Client: My target is a phage tail assembly protein from Burkholderiales: MAIKKGNAPKTIPAKLTIKGQGETNALNLTYRNLKSTEFKDFVESLQGKKDPFYPSVAVHIVAEWDTDYSLSIEGMQELEDERPGTLRAIIEGFHKSRQFALEKN

My starting binder is a nanobody: QVQLVESGGGLAKPGGSLRLSCVATGTLYNVLFKGWYRQAPGKDRELVAEIVLYGVLVYADSVKGRFTISRDDAKNAVYLQMSDLKSEDTAVYYCNILARSDPDRPPDFRDYWGQGTRVTVSS

Predicted complex (target, then binder):
């Protein structure tokens, strides 16, 4: 399928594997496939604000997920408090799901 | 191979200052985060300061106003200026960079960690 103006996916489903605390857990979620400029503008807007960086980014990029933590600053903080490192994994998954790579054939 | 080399740790008195340095050898692409974590004996590792996407700075509440993170892209370096040191700042400090090392392979972000540099604050 050819690349055309405006035909990039609007959302990206993903499954993250979270390892820690002696467990391996799956987190199924849907990312908002923001334009690169939109994401840059959002991240830069967080500079100097009281809002916590990792929870704010996670709320902004996650459209839905299969866990009962709320998609809010408070829900992200609760998740991170119970499972440290999860918010960073979510942001890392966002970048992985959007990266383009050339296939060698 | 990418390696992070830390320096600048040591002994300080309360109210004193130290400057930590971290230099990356090798080539990194798509750097997402670079910064400093610390781990005190018997405690979990915690974020201290980080330069995130687009140069946004993030600090732990316990160090705001006392610590300053900076970088020198020409030297591939990350610095932590620590001022008004307190006994609670005693820990091993680790440099961390989340990035890709190969632009041609499928996305493979990796965490790179330094060996740690010890900071001790005691009267």
């Amino acid at each position: 399928m050819a690349i055309k103006k405006g035909n990039a996916p609007k959302t990206i489903p993903a499954k993250l594997t979270i390892k820690g605390q002696g467990e391996t857990n799956a987190l199924n979620l849907t990312y908002r496939n923001l334009k690169s400029t939109e994401f840059k503008d959002f991240v830069e807007s967080l500079q100097g604000k009281k809002d916590p960086f990792y929870p704010s980014v996670a709320v902004h990029i996650v459209a839905e997920w299969d866990t009962d933590y709320s998609l809010s600053i408070e829900g992200m903080q609760e998740l991170e408090d119970e499972r440290p490192g999860t918010l960073r994994a979510i942001i890392e998954g966002f970048h992985k799901s959007r990266q383009f790579a050339l296939e060698k054939n | 191979q990418v390696q992070l080399v830390e320096s600048g740790g040591g002994l300080a008195k309360p109210g004193g200052s130290l400057r930590l340095s971290c230099v990356a050898t090798g080539t990194l692409y798509n750097v997402l985060f670079k910064g400093w974590y610390r781990q005190a004996p018997g405690k979990d590792r915690e974020l201290v300061a980080e330069i995130v996407l687009y140069g946004v700075l993030v600090y732990a509440d316990s160090v705001k106003g006392r610590f300053t993170i900076s970088r020198d892209d020409a030297k591939n370096a990350v610095y932590l200026q620590m001022s008004d040191l307190k006994s609670e700042d005693t820990a091993v400090y680790y440099c961390n960079i989340l990035a890709r090392s190969d632009p041609d392979r499928p996305p493979d972000f990796r965490d790179y960690w330094g060996q740690g540099t010890r900071v001790t604050v005691s009267s």

Where do they meet?

Consultant: On a mostly helical surface. The binder's CDR2 loop covers target Phe39, Val43 and Phe53, while CDR1 and CDR3 face the stretch from target Arg88 to Gln99. Numbering is sequential along each chain, with no antibody scheme. All structures and effects here are computed predictions, not measurements.

Client: Binder Phe33 rests against target Tyr54, Arg88 and Ile91, and binder Val58 against target Phe53. Does F33L+V58H hurt or help binding?

Consultant: It hurts badly in the prediction, leaving no reliable placement. Polar histidine may suit target Phe53 poorly, but either substitution could be responsible.

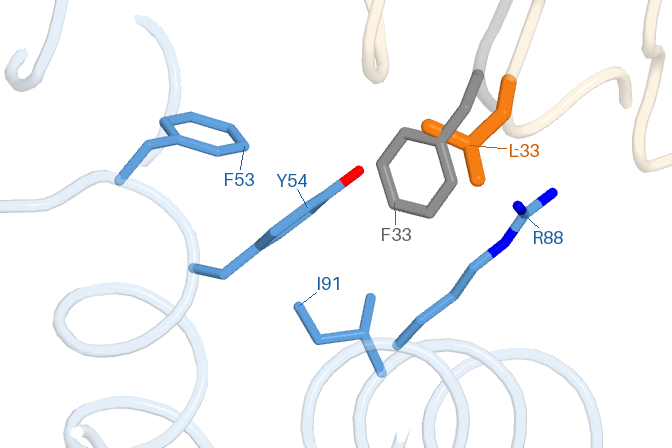
F33L beside target Phe53, Tyr54, Arg88 and Ile91, with the old side chain gray, the new one orange and target residues blue. Dashes in these pictures mark polar contacts in a single prediction; a bond that most other predictions lack is treated as absent in the text.

Client: Binder Asn30 and Arg100 graze target Gln99, and binder Leu98 lies against target Glu92. True or false: N30W+L98N+R100S weakens binding.

Consultant: False, predicted binding strengthens, and this becomes the running best. Binder Asn98 hydrogen-bonds to target Glu92, while Trp30 and Ser100 make no consistent contact. Binder Leu32 also reaches Glu92, and binder Phe109 leaves target Lys96. An amide plausibly suits a carboxylate better than leucine does, though this step doesn't isolate it.

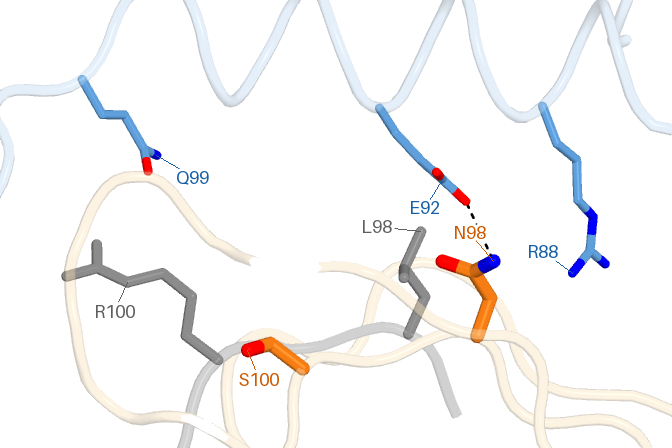
L98N+R100S with target Arg88, Glu92 and Gln99.

Client: What happens when that design carries F33D+N98Q, replacing the ring against target Tyr54, Arg88 and Ile91 and the amide bonded to Glu92?

Consultant: Predicted binding deteriorates sharply, with no trustworthy pose. Burying a charge near target Ile91 may be costly, or glutamine may be too long for the hydrogen bond.

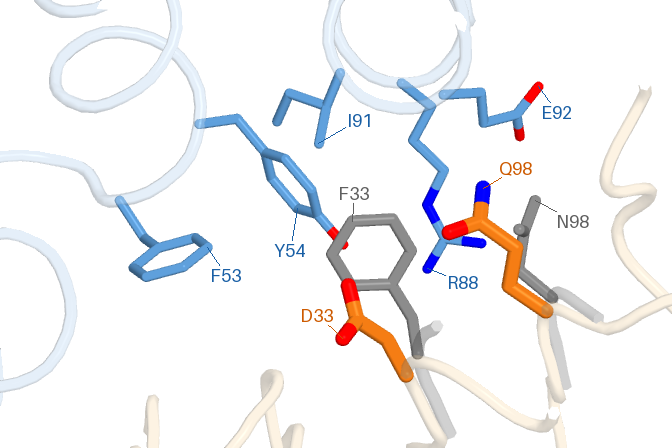
F33D+N98Q laid onto the earlier design's pose, with target Phe53, Tyr54, Arg88, Ile91 and Glu92.

Client: Binder Leu57 makes a backbone hydrogen bond to target Gln47, and binder Arg105 leans on target Ala101. Any binding penalty from L57D+R105W?

Consultant: Yes, a large predicted penalty, and the placement becomes uncertain. A backbone bond needs no particular side chain, so the old contacts offer little explanation.

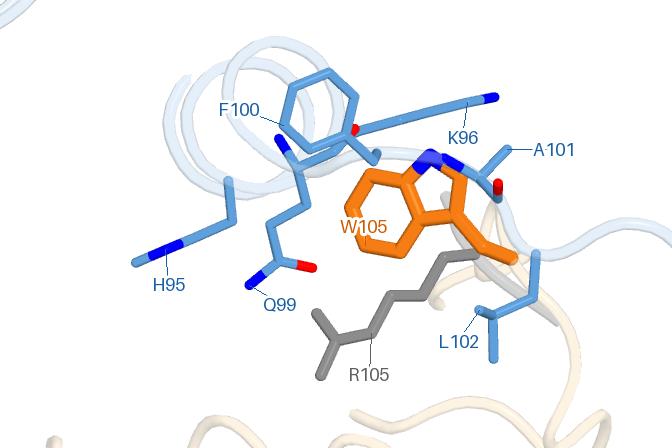
R105W laid onto the earlier design's pose, near target Lys96, Gln99, Phe100 and Ala101.

Client: Binder Val56 touches target Val43, Gln47 and Phe53, and Arg105 still meets target Ala101. Is V56A+R105G a gain, a loss or neutral?

Consultant: A predicted loss. Binder Ala56 keeps Gln47 and Phe53 but misses Val43, Gly105 only brushes Ala101, and binder Asp104 loses its packing and salt bridge with target Lys104. Thinner hydrophobic cover and a looser CDR3 may both contribute.

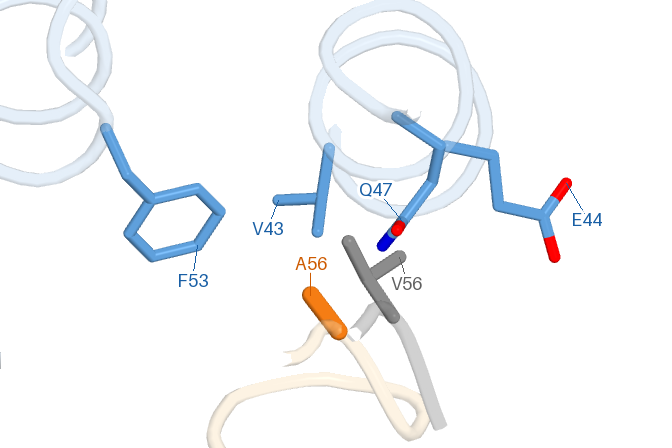
V56A with target Val43, Glu44, Gln47 and Phe53.

Client: Binder Val58 sits on target Phe53, and binder Phe109 on target Glu92 and His95. Is V58I+F109Q worth synthesizing for tighter binding?

Consultant: No, it is predicted to bind far worse, without a settled pose. Losing the ring against His95 could explain that, as could crowding at Phe53.

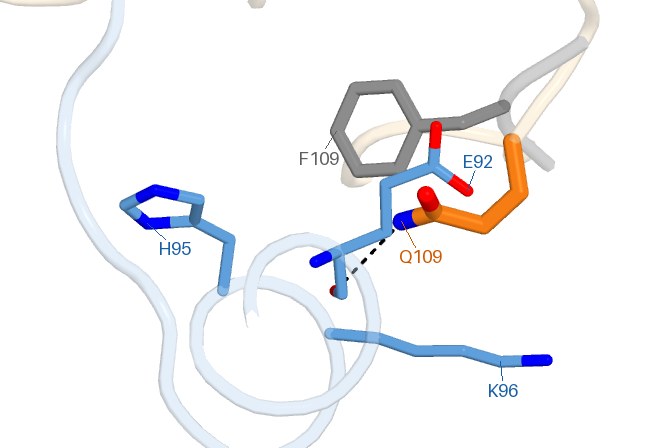
F109Q with target Glu92, His95 and Lys96.

Client: Binder Asn98 bonds to target Glu92, while binder Pro106 skims target Ala101. Does N98K+P106L hurt or help?

Consultant: It hurts predicted binding greatly, and no dependable complex emerges. Lysine might pair with Glu92, but target Arg88 is nearby and could repel it. Removing proline may also unsettle the loop.

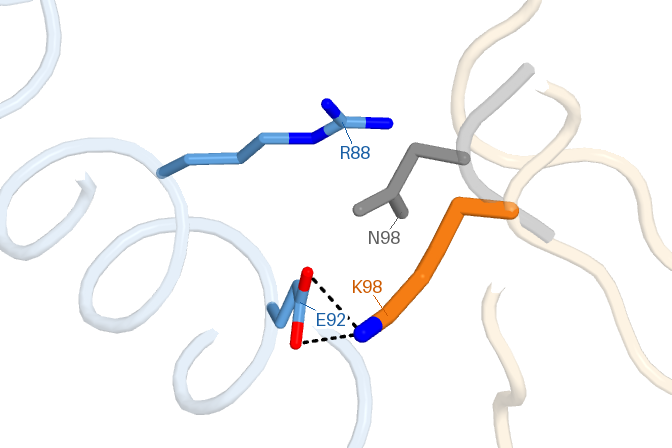
N98K with target Arg88 and Glu92.

Client: Binder Tyr54 covers target Phe39, Lys40 and Val43, and Leu57 has its backbone bond to target Gln47. True or false: Y54F+L57K weakens binding.

Consultant: True, it is predicted to weaken. Binder Phe54 and Lys57 keep those same contacts, so the contacts don't explain the decline.

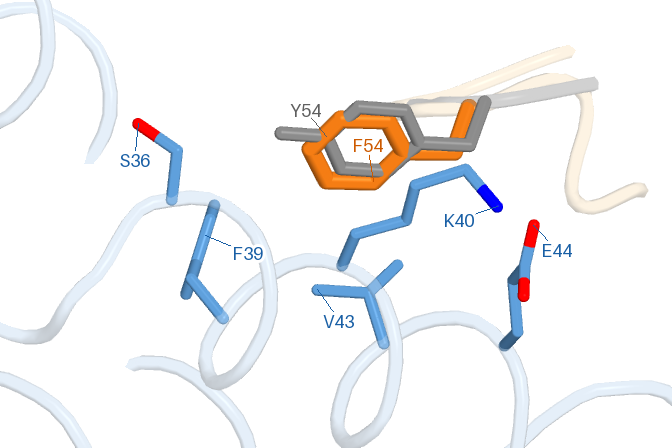
Y54F with target Ser36, Phe39, Lys40, Val43 and Glu44.

Client: Binder Phe33 still meets target Tyr54, Arg88 and Ile91, and binder Pro107 just reaches target Lys96 and Gln99. What happens with F33G+P107K?

Consultant: Binding is expected to improve, making this the running best. Binder Gly33 has no stable contact, Lys107 settles against Lys96 and Gln99, and Asn98 now touches target Arg88. Binder Leu53 loses packing with target Phe39 and Val43, as does binder Asp104 with target Lys104. Lysine's reach may help, or removing the ring may make room around Arg88. Either way, the ring is dispensable here.

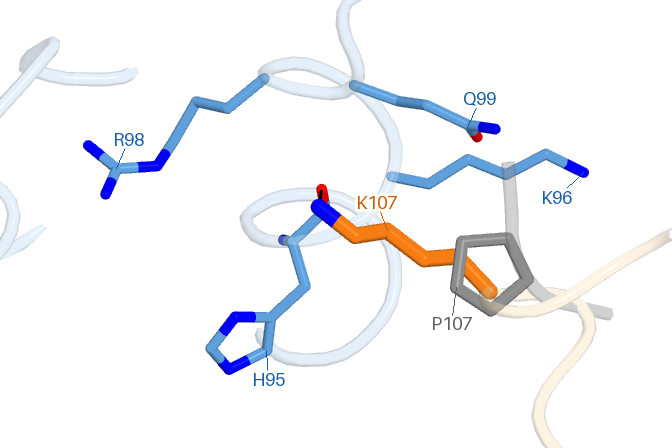
P107K with target His95, Lys96, Arg98 and Gln99.

Client: Any penalty from L57V+F109T, at the backbone bond to target Gln47 and the ring against target Glu92 and His95?

Consultant: Yes, a heavy computed penalty, with no clear binding mode. Both variants replacing binder Phe109 fare badly, suggesting its ring matters, although each carries another substitution.

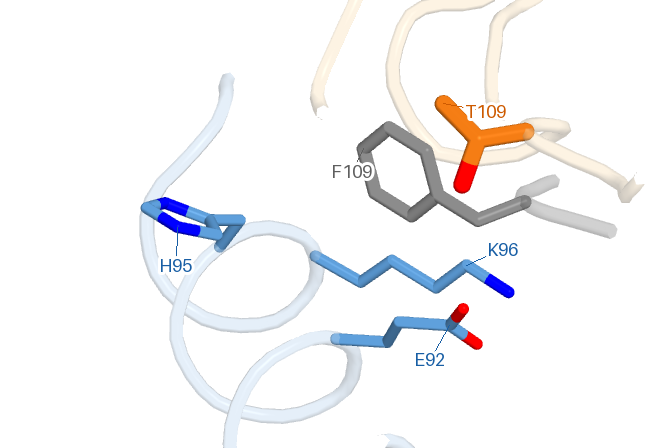
F109T with target Glu92, His95 and Lys96.

Client: Binder Trp30 has no steady partner, and binder Asp111 forms a salt bridge with target Arg88, close to target Glu92. Label W30Q+D111S as gain, loss or neutral.

Consultant: A predicted gain, and the new running best. Binder Gln30 hydrogen-bonds to target Gln99, and Ser111 to Arg88. Serine plausibly keeps hold of the arginine while relieving repulsion from Glu92, though the glutamine's bond may share the credit.

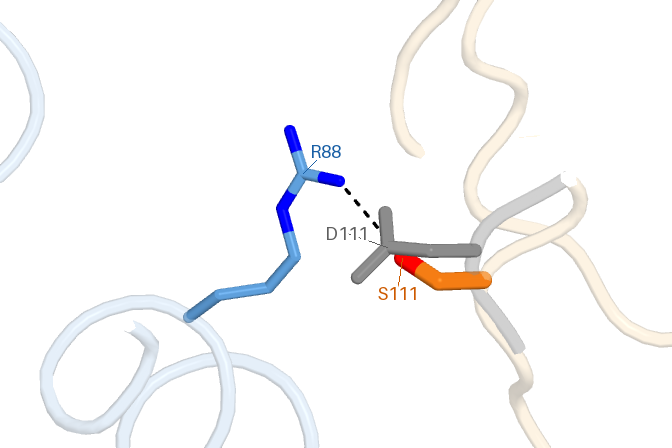
D111S with target Arg88.

Client: Binder Leu32 lies against target His95, and Ser111 bonds to target Arg88. Is L32Y+S111T worth making for tighter binding?

Consultant: No, its modelled binding is far worse and its pose unreliable. Both side chains grow, so crowding is a possible cause.

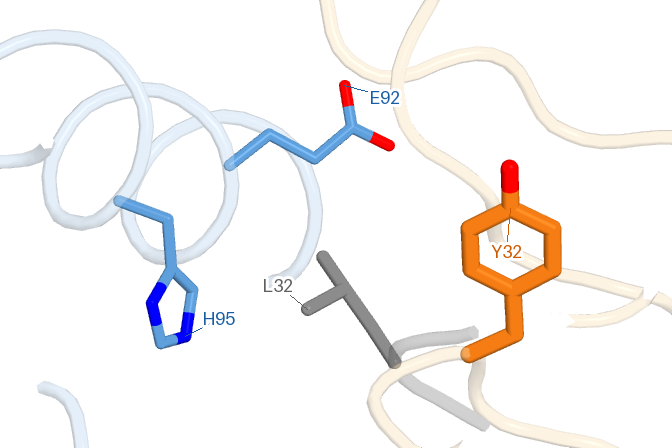
L32Y laid onto the earlier design's pose, with target Glu92 and His95.

Client: Binder Tyr54 covers target Phe39, Lys40, Val43 and Glu44, Leu57 bonds to target Gln47, and Asp104 pairs with target Lys104. Does Y54N+L57Y+D104N hurt or help?

Consultant: It hurts severely in the prediction, and the new contacts are uncertain. Giving up a broad ring and a charge pair could each be costly, and the bulkier residue at binder position 57 may contribute.

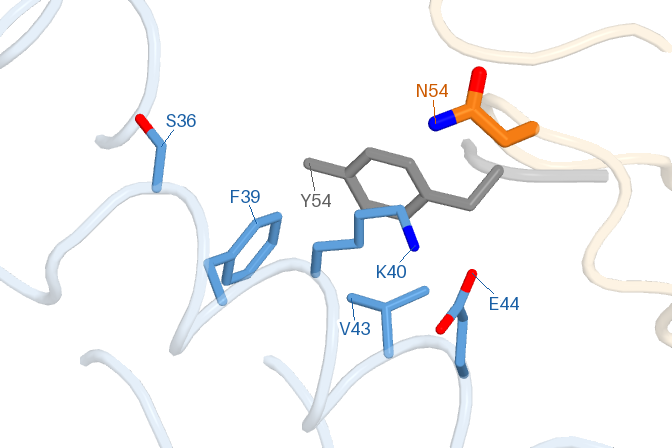
Y54N laid onto the earlier design's pose, with target Ser36, Phe39, Lys40, Val43 and Glu44.

Client: Binder Gln30 bonds to target Gln99, and binder Tyr54 covers that same patch. True or false: Q30L+Y54S weakens binding.

Consultant: True, predicted binding is much weaker, with no convincing placement. Leucine cannot make that side-chain hydrogen bond, and serine is probably too small to cover the helix.

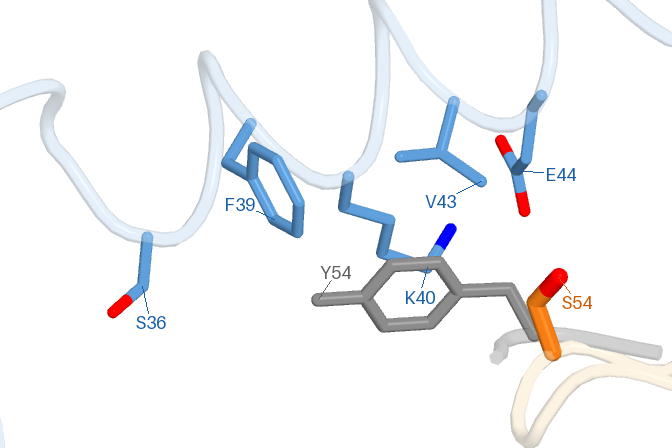
Y54S laid onto the earlier design's pose, with target Ser36, Phe39, Lys40, Val43 and Glu44.

Client: Binder Leu32 contacts target His95, and binder Asp108 forms a salt bridge with target Lys96. What happens with L32S+D108Q?

Consultant: Binding is expected to deteriorate greatly, and the pose is unresolved. Lost nonpolar packing, the lost charge pair, or both may be responsible.

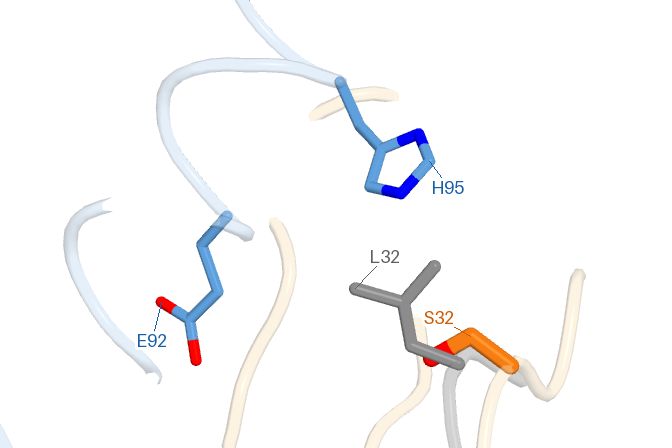
L32S laid onto the earlier design's pose, with target Glu92 and His95.

Client: Binder Glu50 hydrogen-bonds to target Tyr54 and pairs with target Arg88, while binder Leu53 lightly touches target Phe39, Val43 and His95. Any penalty from E50T+L53M?

Consultant: Yes, a steep predicted one, without a dependable pose. Short, neutral threonine probably cannot bridge glutamate's two partners, though methionine's effect isn't separated.

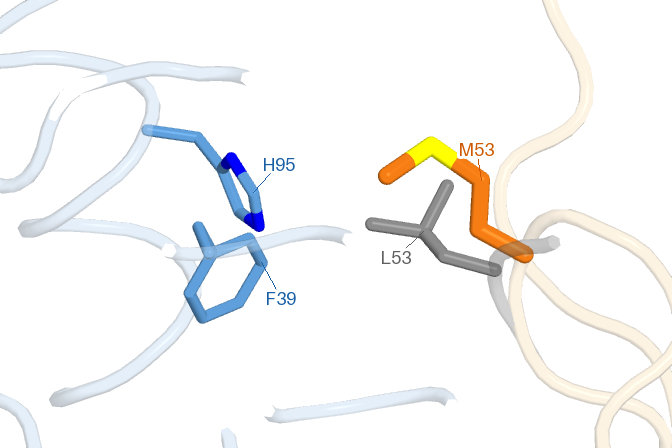
L53M laid onto the earlier design's pose, with target Phe39 and His95.

Client: Binder Gln30 and Ser111 bond to target Gln99 and Arg88 respectively, and Leu53 has those light contacts. Is Q30K+L53R+S111A a gain, a loss or neutral?

Consultant: A large predicted loss, with the placement in doubt. Alanine lacks the hydroxyl that holds Arg88, and arginine brings charge toward a hydrophobic patch. Either could matter, as could the lysine.

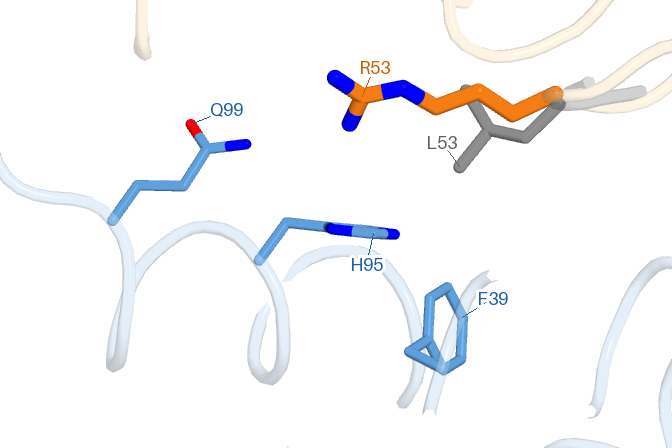
L53R laid onto the earlier design's pose, with target Phe39, His95 and Gln99.

Client: Which design is best overall?

Consultant: The one from the W30Q+D111S step. It differs from the start by N30Q+F33G+L98N+R100S+P107K+D111S and is predicted to bind far better, with a confidently modelled interface: QVQLVESGGGLAKPGGSLRLSCVATGTLYQVLGKGWYRQAPGKDRELVAEIVLYGVLVYADSVKGRFTISRDDAKNAVYLQMSDLKSEDTAVYYCNINASSDPDRPKDFRSYWGQGTRVTVSS

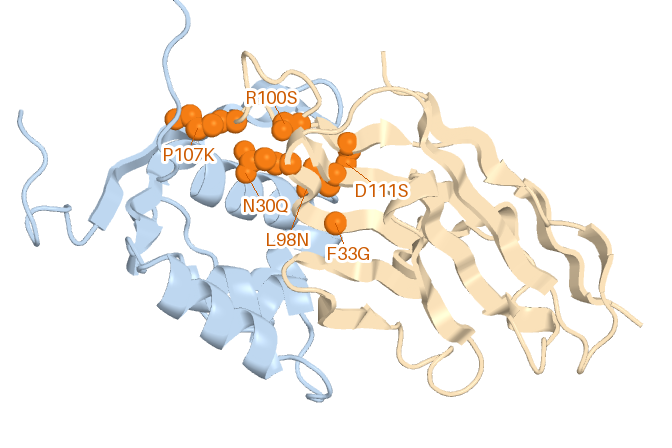
The whole final complex, with the target pale blue, the binder pale orange and side chains that differ from the start as orange spheres.

Client: So what does this target want from a binder?

Consultant: The predictions favor hydrophobic cover from CDR2: binder Tyr54 over target Phe39 and Val43, Val56 beside target Val43, and Val52 and Val58 on target Phe53. They also favor keeping binder Leu32 and Phe109 against target His95.

Around the oppositely charged target Arg88 and Glu92, they favor compact, neutral hydrogen-bonding residues, binder Asn98 and Ser111, while binder Tyr37, Glu50 and Asn96 also hold the arginine. Glycine is acceptable at binder position 33. Further along, binder Gln30 and Lys107 engage target Gln99, and binder Asp108 and Asp104 pair with target Lys96 and Lys104.

They disfavor variants that strip the rings from binder positions 54 and 109, lengthen position 98, resize position 32 or neutralize the acids at 50, 104 and 108. Every step combines substitutions, so these preferences for individual positions remain inferences.